# Design review: an antibody Fv against a DUF2218 protein

The surface this Fv covers on its target, a DUF2218 domain-containing protein from Pseudomonadaceae, is largely helical and bordered by loops. It combines a small hydrophobic patch with histidines, serines and charges of both signs.

Target sequence: MTIDLARAVHIVEKAFLPLHGEVREDPSDASFSFAVTDGSQVLASVAHVARSQYSHAGHLAALIERTRLELAHDGHLLEPWSMPG

Starting design: VH: QVQLQQSGPRLVRPSQTLSLTCAISGDSVSKIFITWSWIRQSPSRGLEWLGRTFYARRWYNDYAVSVKSRITVNPDTSRNQFTLQLNSVTPEDTALYYCARQSFDYREDEFGAFQYWGQGTLVTVSS VL: QSALTQPASVSGSPGQSITISCTGTSSDIDKSNEVNWYQQHPDKAPKVLLYEVSKRASGVSSRFSGSKSGNTASLTISGLQAEDQADYHCSSFTDDDTWVFGGGTKLTVL

Co-folded model of the target and the binder:
């Protein structure tokens, strides 16, 4: 159930196809931020995802699913996705 | 308004099981992004997080290493509450026990903090 | 023997500023933004003051501020008032995926 930073980043990068999940790690506090982009346009962003949030599959999945729902509300079509594992 | 109300016995004998209940109003024990914890406080150890339960498509539990072999935290959706069971207690388990709520919804205030606490239950473990 | 070290007590006079330290490991403090601070008056449950190192909880005065440097997080209270007399606790999320607290600091306002 515990997800390390590298796996969390990988999961987020694959979660928003055909859009791009662009992740930036912050080595200073073991956190990351991400944006969902279409070309140069930022469609959604989430800052400072802390280890207490991403280390648990349920919390990470919920964060991703809410972001996907908001993108869909804004008219962006996404490929089906489910939390790995 | 979220409120947490604790109940349970205040005196437990050594080797018995300590059991406490935290009833929730103004929120659901199964609410996504929310975790439900037990925390205790004693003069010798200060505040000590014991464990949590939470729902995210299924129920999860996490426990502090120091009590992991003896602790169970269970939700009860029908009564909208969660419980602590701590087995094989010793006098070192004497403490003021709190239940507490955290939110991991970054749109709520006080993200990741223990914002709501029960009233506390002083449990004495003694012969 | 808490995982986070705080001074047992600090004191100050009304109107002064004081700082309470919270020292831990690199993973608990230096490499973490999940340091929280709680105020606890006698016979009351703790109340969150700061979260994510420096963010104030709703309704908390700007007299309370937080920072960190290396393995030490700090709570600073400026313009001390009598009602600030309380116990103060820091907390963080460990690399064992557990929450830990400091031993607590009793603030006396003289």
């Amino acid at each position: 159930m515990t997800i390390d930073l590298a796996r969390a980043v990988h999961i987020v990068e694959k979660a928003f196809l055909p859009l791009h999940g662009e992740v930036r790690e912050d080595p200073s506090d073991a956190s990351f931020s991400f944006a969902v982009t279409d070309g140069s346009q930022v469609l959604a962003s989430v800052a400072h995802v802390a280890r207490s949030q991403y280390s648990h599959a349920g919390h990470l999945a919920a964060l991703i699913e809410r972001t996907r729902l908001e993108l869909a509300h804004d008219g962006h079509l996404l490929e089906p996705w489910s939390m790995p594992g | 308004q979220v409120q947490l109300q604790q109940s349970g016995p205040r005196l437990v004998r050594p080797s018995q099981t300590l059991s406490l209940t935290c009833a929730i109003s103004g929120d659901s024990v199964s609410k996504i992004f929310i975790t439900w914890s037990w925390i205790r406080q004693s003069p010798s150890r200060g505040l000590e997080w014991l464990g949590r339960t939470f729902y995210a498509r299924r129920w999860y539990n996490d426990y502090a290493v120091s009590v992991k072999s003896r602790i169970t935290v269970n939700p009860d959706t029908s009564r909208n509450q969660f419980t602590l069971q701590l087995n094989s207690v010793t006098p070192e388990d004497t403490a003021l026990y709190y239940c507490a709520r955290q939110s991991f919804d970054y749109r709520e205030d006080e993200f990741g903090a223990f914002q709501y606490w029960g009233q506390g239950t002083l449990v004495t473990v003694s012969s | 023997q808490s995982a986070l070290t705080q001074p047992a007590s600090v004191s100050g006079s009304p109107g002064q500023s004081i700082t309470i330290s919270c020292t831990g490991t690199s993973s608990d403090i230096d490499k973490s933004n999940e340091v929280n601070w709680y105020q606890q008056h006698p016979d009351k449950a703790p109340k969150v003051l700061l979260y994510e190192v420096s963010k104030r909880a709703s309704g908390v005065s700007s007299r309370f501020s937080g920072s960190k440097s290396g393995n030490t997080a700090s709570l600073t209270i400026s313009g001390l008032q009598a009602e600030d007399q309380a116990d103060y606790h820091c907390s963080s999320f460990t690399d064992d995926d557990t929450w830990v607290f400091g031993g607590g600091t009793k603030l006396t306002v003289l």

Binder residues are marked VH or VL and numbered sequentially along each chain; unmarked residues are the target's. Structures and binding changes alike are computed, not measured, and reflect a model's assessment of each variant's interface.

## 1. VL K31R

VL K31, in CDR-L1, grazes target P27, S28, D29 and A30. The predicted binding verdict on VL K31R is steady. Arginine keeps the charge and only skims the same stretch, which may be why little changes. The start remains the working design.

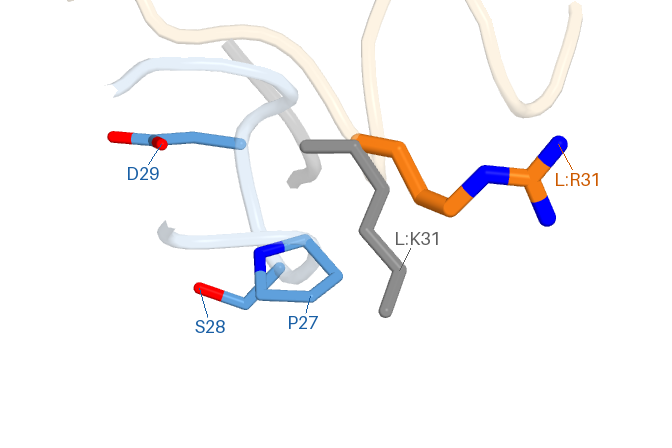
VL K31R beside target P27, S28 and D29, with the old side chain gray, the new one orange and target residues blue. Dashes in these pictures mark polar contacts in a single prediction; the text counts only contacts that most of the models share.

## 2. VH F33Q + VH R57K + VL N33Y

VH F33 rests on target A62, L63 and R66, VH R57 forms a salt bridge with E65, and VL N33 lies against D29 and hydrogen-bonds to H48. With these substitutions in place, predicted engagement is far worse than the working design's. No reliable binding pose emerges, so the new contacts are unknown. Lost hydrophobic cover or crowding by tyrosine could contribute, but neither is isolated.

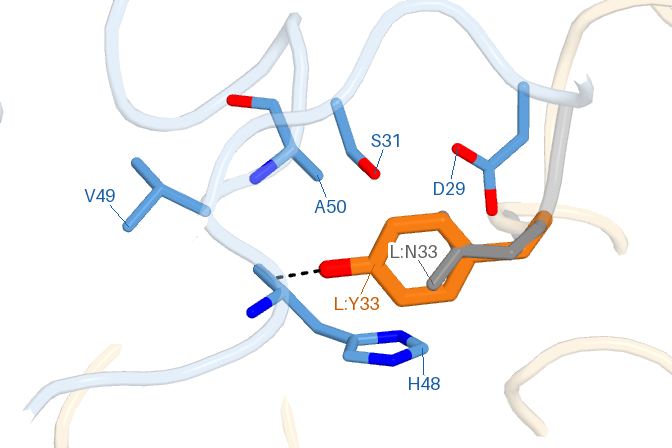
VL N33Y beside target D29, S31, H48, V49 and A50.

## 3. VH A56G + VH F104G + VL K31R

VH A56 sits against target G58, VH F104 against S52, and VL K31 at the rim. This candidate is worth a look because it impairs predicted binding. Both glycines make only faint contact, although VL R31 now meets S28 and VH R57 reaches A61 and M83. Lost packing and looser loops are plausible causes, since VL K31R alone is neutral.

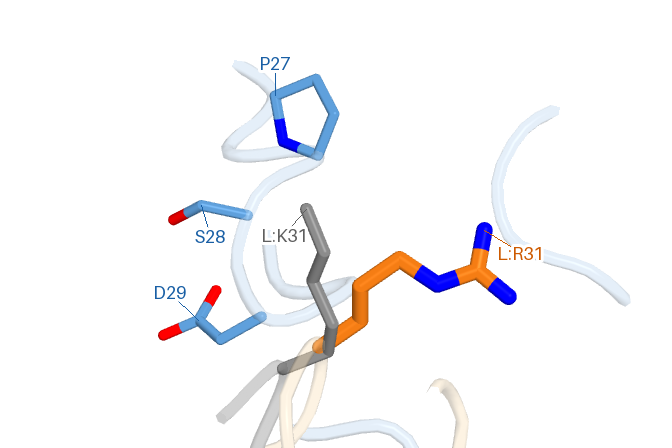
VL K31R beside target P27, S28 and D29.

## 4. VH R107K

VH R107, in CDR-H3, pairs with target E70 while lying against the like-charged R66. For VH R107K, the computed verdict is unchanged binding. Lysine reproduces both the attraction and the repulsion, which likely explains the tie. The working design keeps arginine.

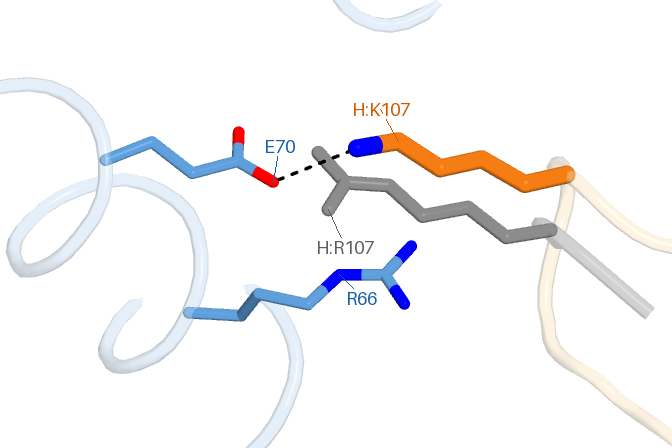
VH R107K beside target R66 and E70.

## 5. VH T35R

VH T35, in CDR-H1, just reaches target H59. With VH T35R in place, the target is predicted to be engaged far worse than by the working design. The binder cannot be placed with confidence, so the cause is uncertain, though a long cationic side chain may not fit here.

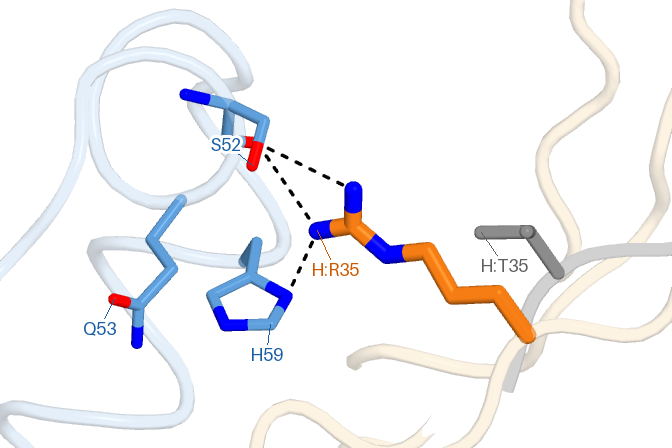
VH T35R beside target S52, Q53 and H59.

## 6. VH Y106R

VH Y106, in CDR-H3, leans on target V46 and L63. VH Y106R merits attention because it improves predicted binding. Arginine trades those contacts for hydrogen bonds to the backbone and side chain of H48, suggesting that a long donor reaching the target loop is more useful than the ring. This becomes the working design.

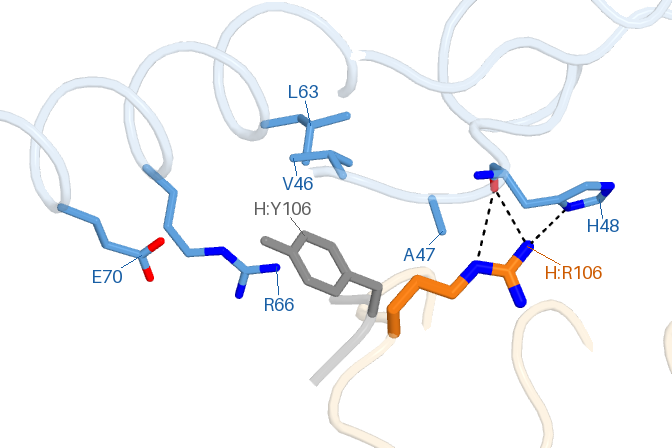
VH Y106R among target V46, A47, H48, L63, R66 and E70.

## 7. VL E34H

VL E34, in CDR-L1, nestles against target A50 and S52, hydrogen-bonding to the S52 side chain and the backbone of R51 and S52. The verdict on VL E34H is far worse predicted binding. Histidine still meets and bonds to S52 but loses the backbone bonds and the A50 contact. A carboxylate probably suits these clustered donors better than a ring does.

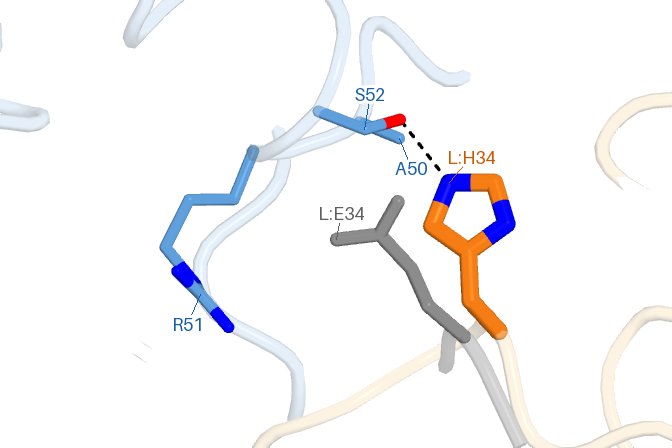
VL E34H beside target A50, R51 and S52.

## 8. VH V29I + VH T35D + VL T94D

VH V29 has no lasting target contact, VH T35 brushes H59, and VL T94, in CDR-L3, bonds to R51 through its own backbone. With all three substitutions in place, modelled engagement is better than the working design's. VH D35 hydrogen-bonds to H59 and VH F54 gains contact with G58, while VH I29 stays off the target and VL D94 keeps the backbone bond. The H59 bond or added negative charge near R51 may help, but their shares are unknown. All three carry forward.

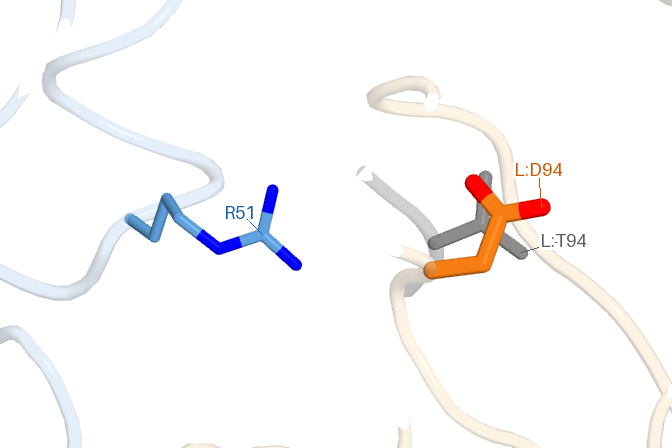
VL T94D beside target R51.

## 9. VH Y60L

VH Y60, in CDR-H2, covers target H56 and G58. VH Y60L is worth noting because it weakens predicted binding. Leucine retains H56 but loses G58, so the reach of the flat ring seems to matter.

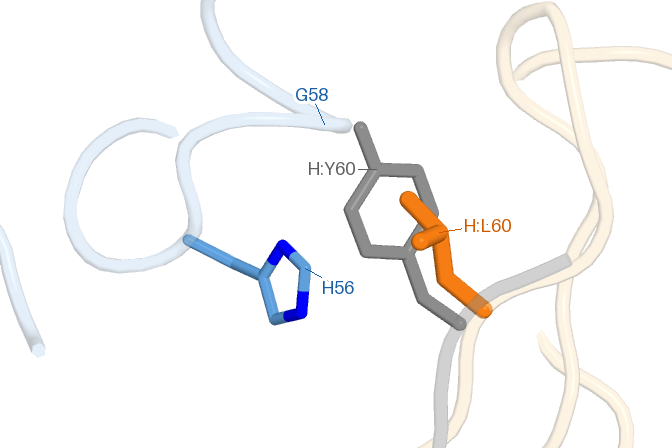
VH Y60L beside target H56 and G58.

## 10. VH F104V

VH F104, in CDR-H3, presses on target S52, and its backbone hydrogen-bonds to Q53. The predicted verdict on VH F104V is greatly improved binding. Valine settles against H59 instead, while VH R106 gains packing with H48 and VH F111 with A50. A compact branched side chain may let the loop seat better while supplying contact that glycine cannot. The substitution joins the working design.

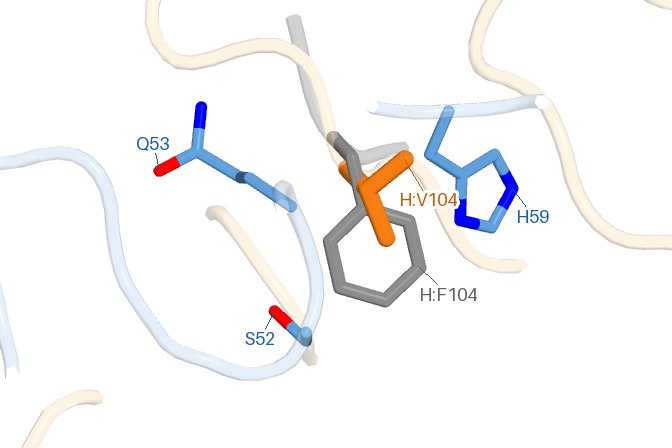
VH F104V beside target S52, Q53 and H59.

## 11. VL D30I

VL D30, in CDR-L1, skims target S28. With VL D30I in place, the target is expected to be engaged about as well as by the working design. Isoleucine makes no stable contact. VL N33 loses its packing with H48 and VL D97 its bond to T2, while the R51 salt bridge passes from VL D97 to VL D95, perhaps compensating. The substitution is not kept.

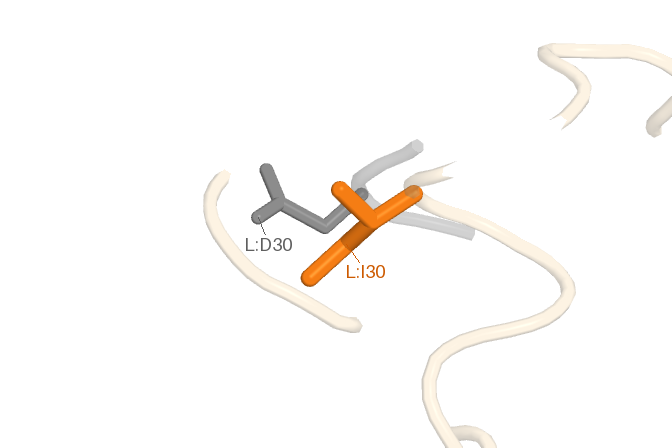
VL D30I, with no target residue close enough to be drawn.

## 12. VL K31E

VL K31 still lies loosely along target P27 through A30. The computed binding verdict on VL K31E is steady. Glutamate remains peripheral, and VL N33 trades H48 packing for a hydrogen bond to D29. Charge seems to matter little at this rim position, and lysine stays.

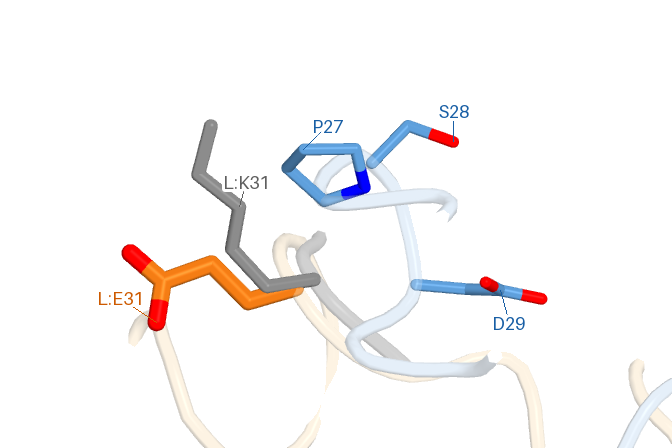
VL K31E beside target P27, S28 and D29.

## 13. VH F33D + VL K31L + VL D96Y

VH F33, in CDR-H1, covers target A62, L63 and R66, whereas VL K31 is marginal and VL D96 makes no sustained contact. With these substitutions, predicted engagement falls far below the working design's. VH D33 forms a salt bridge with R66, but the ring's packing disappears and VH D105 loses its own bridge to R66. Neither VL position changes its contacts, so uncovering the hydrophobic patch is the likeliest cause, though it is not tested alone.

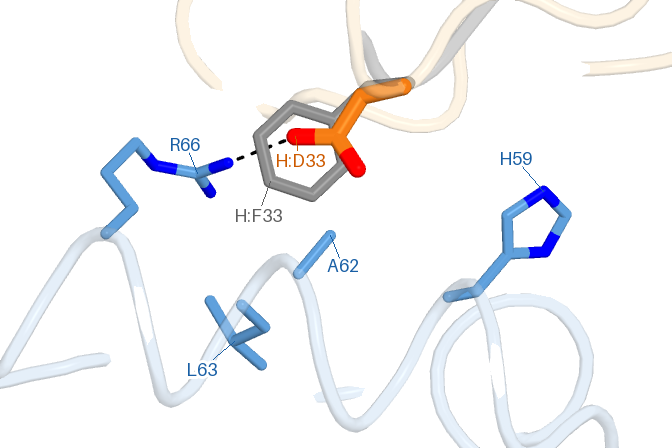
VH F33D beside target H59, A62, L63 and R66.

## 14. VL E52T

VL E52, in CDR-L2, makes only glancing contact with target H48. VL E52T deserves a look because it impairs modelled binding. Threonine has no regular target contact, VH F111 loses A50 and Q53, and VL N33 loses H48. New contacts from VH R106 to A47 and VL N33 to D29 apparently fall short of compensating. The glutamate may act indirectly, positioning its neighbours.

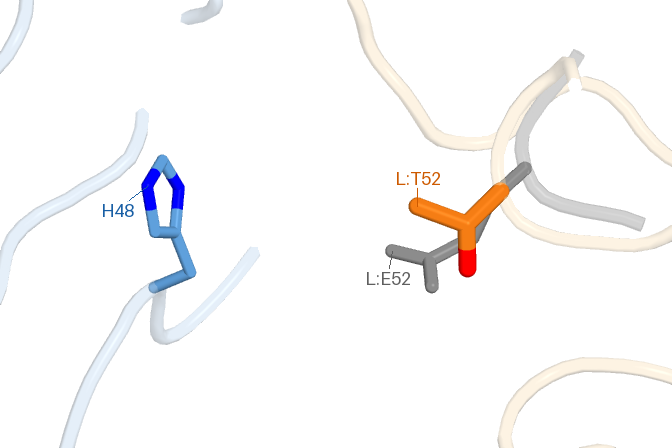
VL E52T beside target H48.

## 15. VH F33W + VH F54L + VL E34H

VH F33 rests on target A62, L63 and R66, VH F54 meets H56 and H59, and VL E34 holds A50 through S52. The verdict on this combination is much poorer predicted binding. Tryptophan adds Q53, leucine exchanges H56 for G58, and histidine bonds to S52 but not the R51 backbone. The VH R107 bridge to E70 and bonds from VL D94 to R51 and VL D97 to T2 also go, though VL D95 pairs with R51. VL E34H is very costly alone and could explain the result, leaving the other substitutions unresolved.

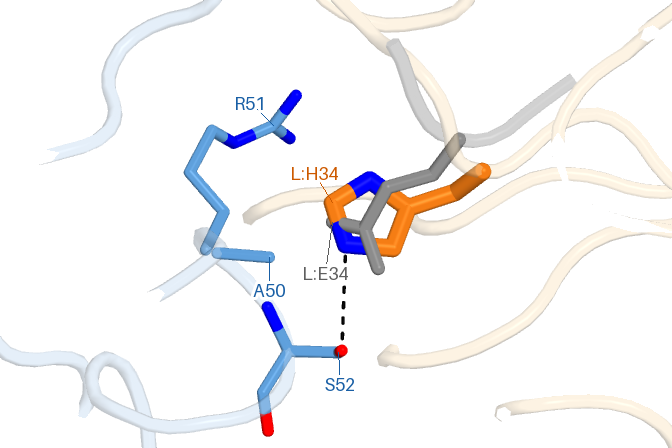
VL E34H beside target A50, R51 and S52.

## 16. VH A56S + VH R107Y + VL D94E

VH A56 touches target G58, VH R107 lies on R66 and pairs with E70, and the VL D94 backbone bonds to R51. With these substitutions in place, predicted engagement roughly matches the working design's. Serine adds a bond to the G58 backbone, tyrosine stays on R66 but sheds both the repulsion and the E70 bridge, and VL E94 retains the backbone bond. VL D95 takes over the R51 bridge from VL D97. Gains and losses may cancel, and none of the three is kept.

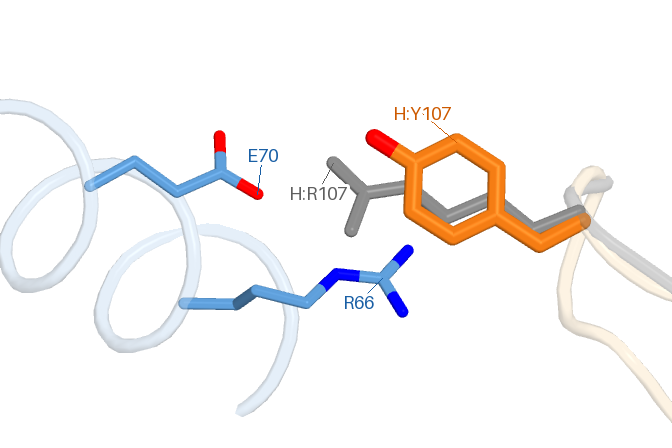
VH R107Y beside target R66 and E70.

## The best design and what the target favors

Candidate 10 ranks highest, with a confidently modelled interface and far better predicted binding than the start. It carries VH V29I + VH T35D + VH F104V + VH Y106R + VL T94D.

Final design: VH: QVQLQQSGPRLVRPSQTLSLTCAISGDSISKIFIDWSWIRQSPSRGLEWLGRTFYARRWYNDYAVSVKSRITVNPDTSRNQFTLQLNSVTPEDTALYYCARQSVDRREDEFGAFQYWGQGTLVTVSS VL: QSALTQPASVSGSPGQSITISCTGTSSDIDKSNEVNWYQQHPDKAPKVLLYEVSKRASGVSSRFSGSKSGNTASLTISGLQAEDQADYHCSSFDDDDTWVFGGGTKLTVL

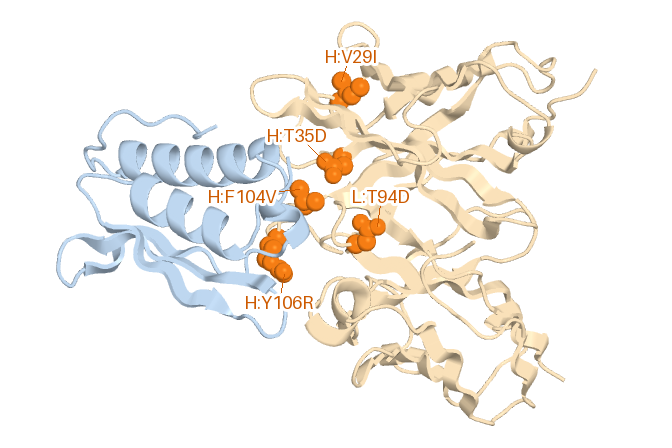
The whole final complex, with the target pale blue, the binder pale orange and side chains that differ from the start as orange spheres.

On the helical surface, the predictions favor aromatic cover from VH F33 over A62 and L63, and from VH Y60 over H56 and G58. Near H59 they prefer compact residues: valine at VH 104 and, on less direct evidence, aspartate at VH 35. Along H48 through S52 they favor a long hydrogen-bond donor at VH 106 and a carboxylate at VL 34, with VL E52 apparently in support. Salt bridges to R51, E65, R66 and E70 surround these contacts, although the E70 bridge appears replaceable.

VL 30, VL 31 and VH 107 tolerate the substitutions tried. The predictions argue against arginine at VH 35, histidine at VL 34, leucine at VH 60 and threonine at VL 52. From combined substitutions only, they also caution against polar residues at VH 33 and glycines at VH 56 and VH 104.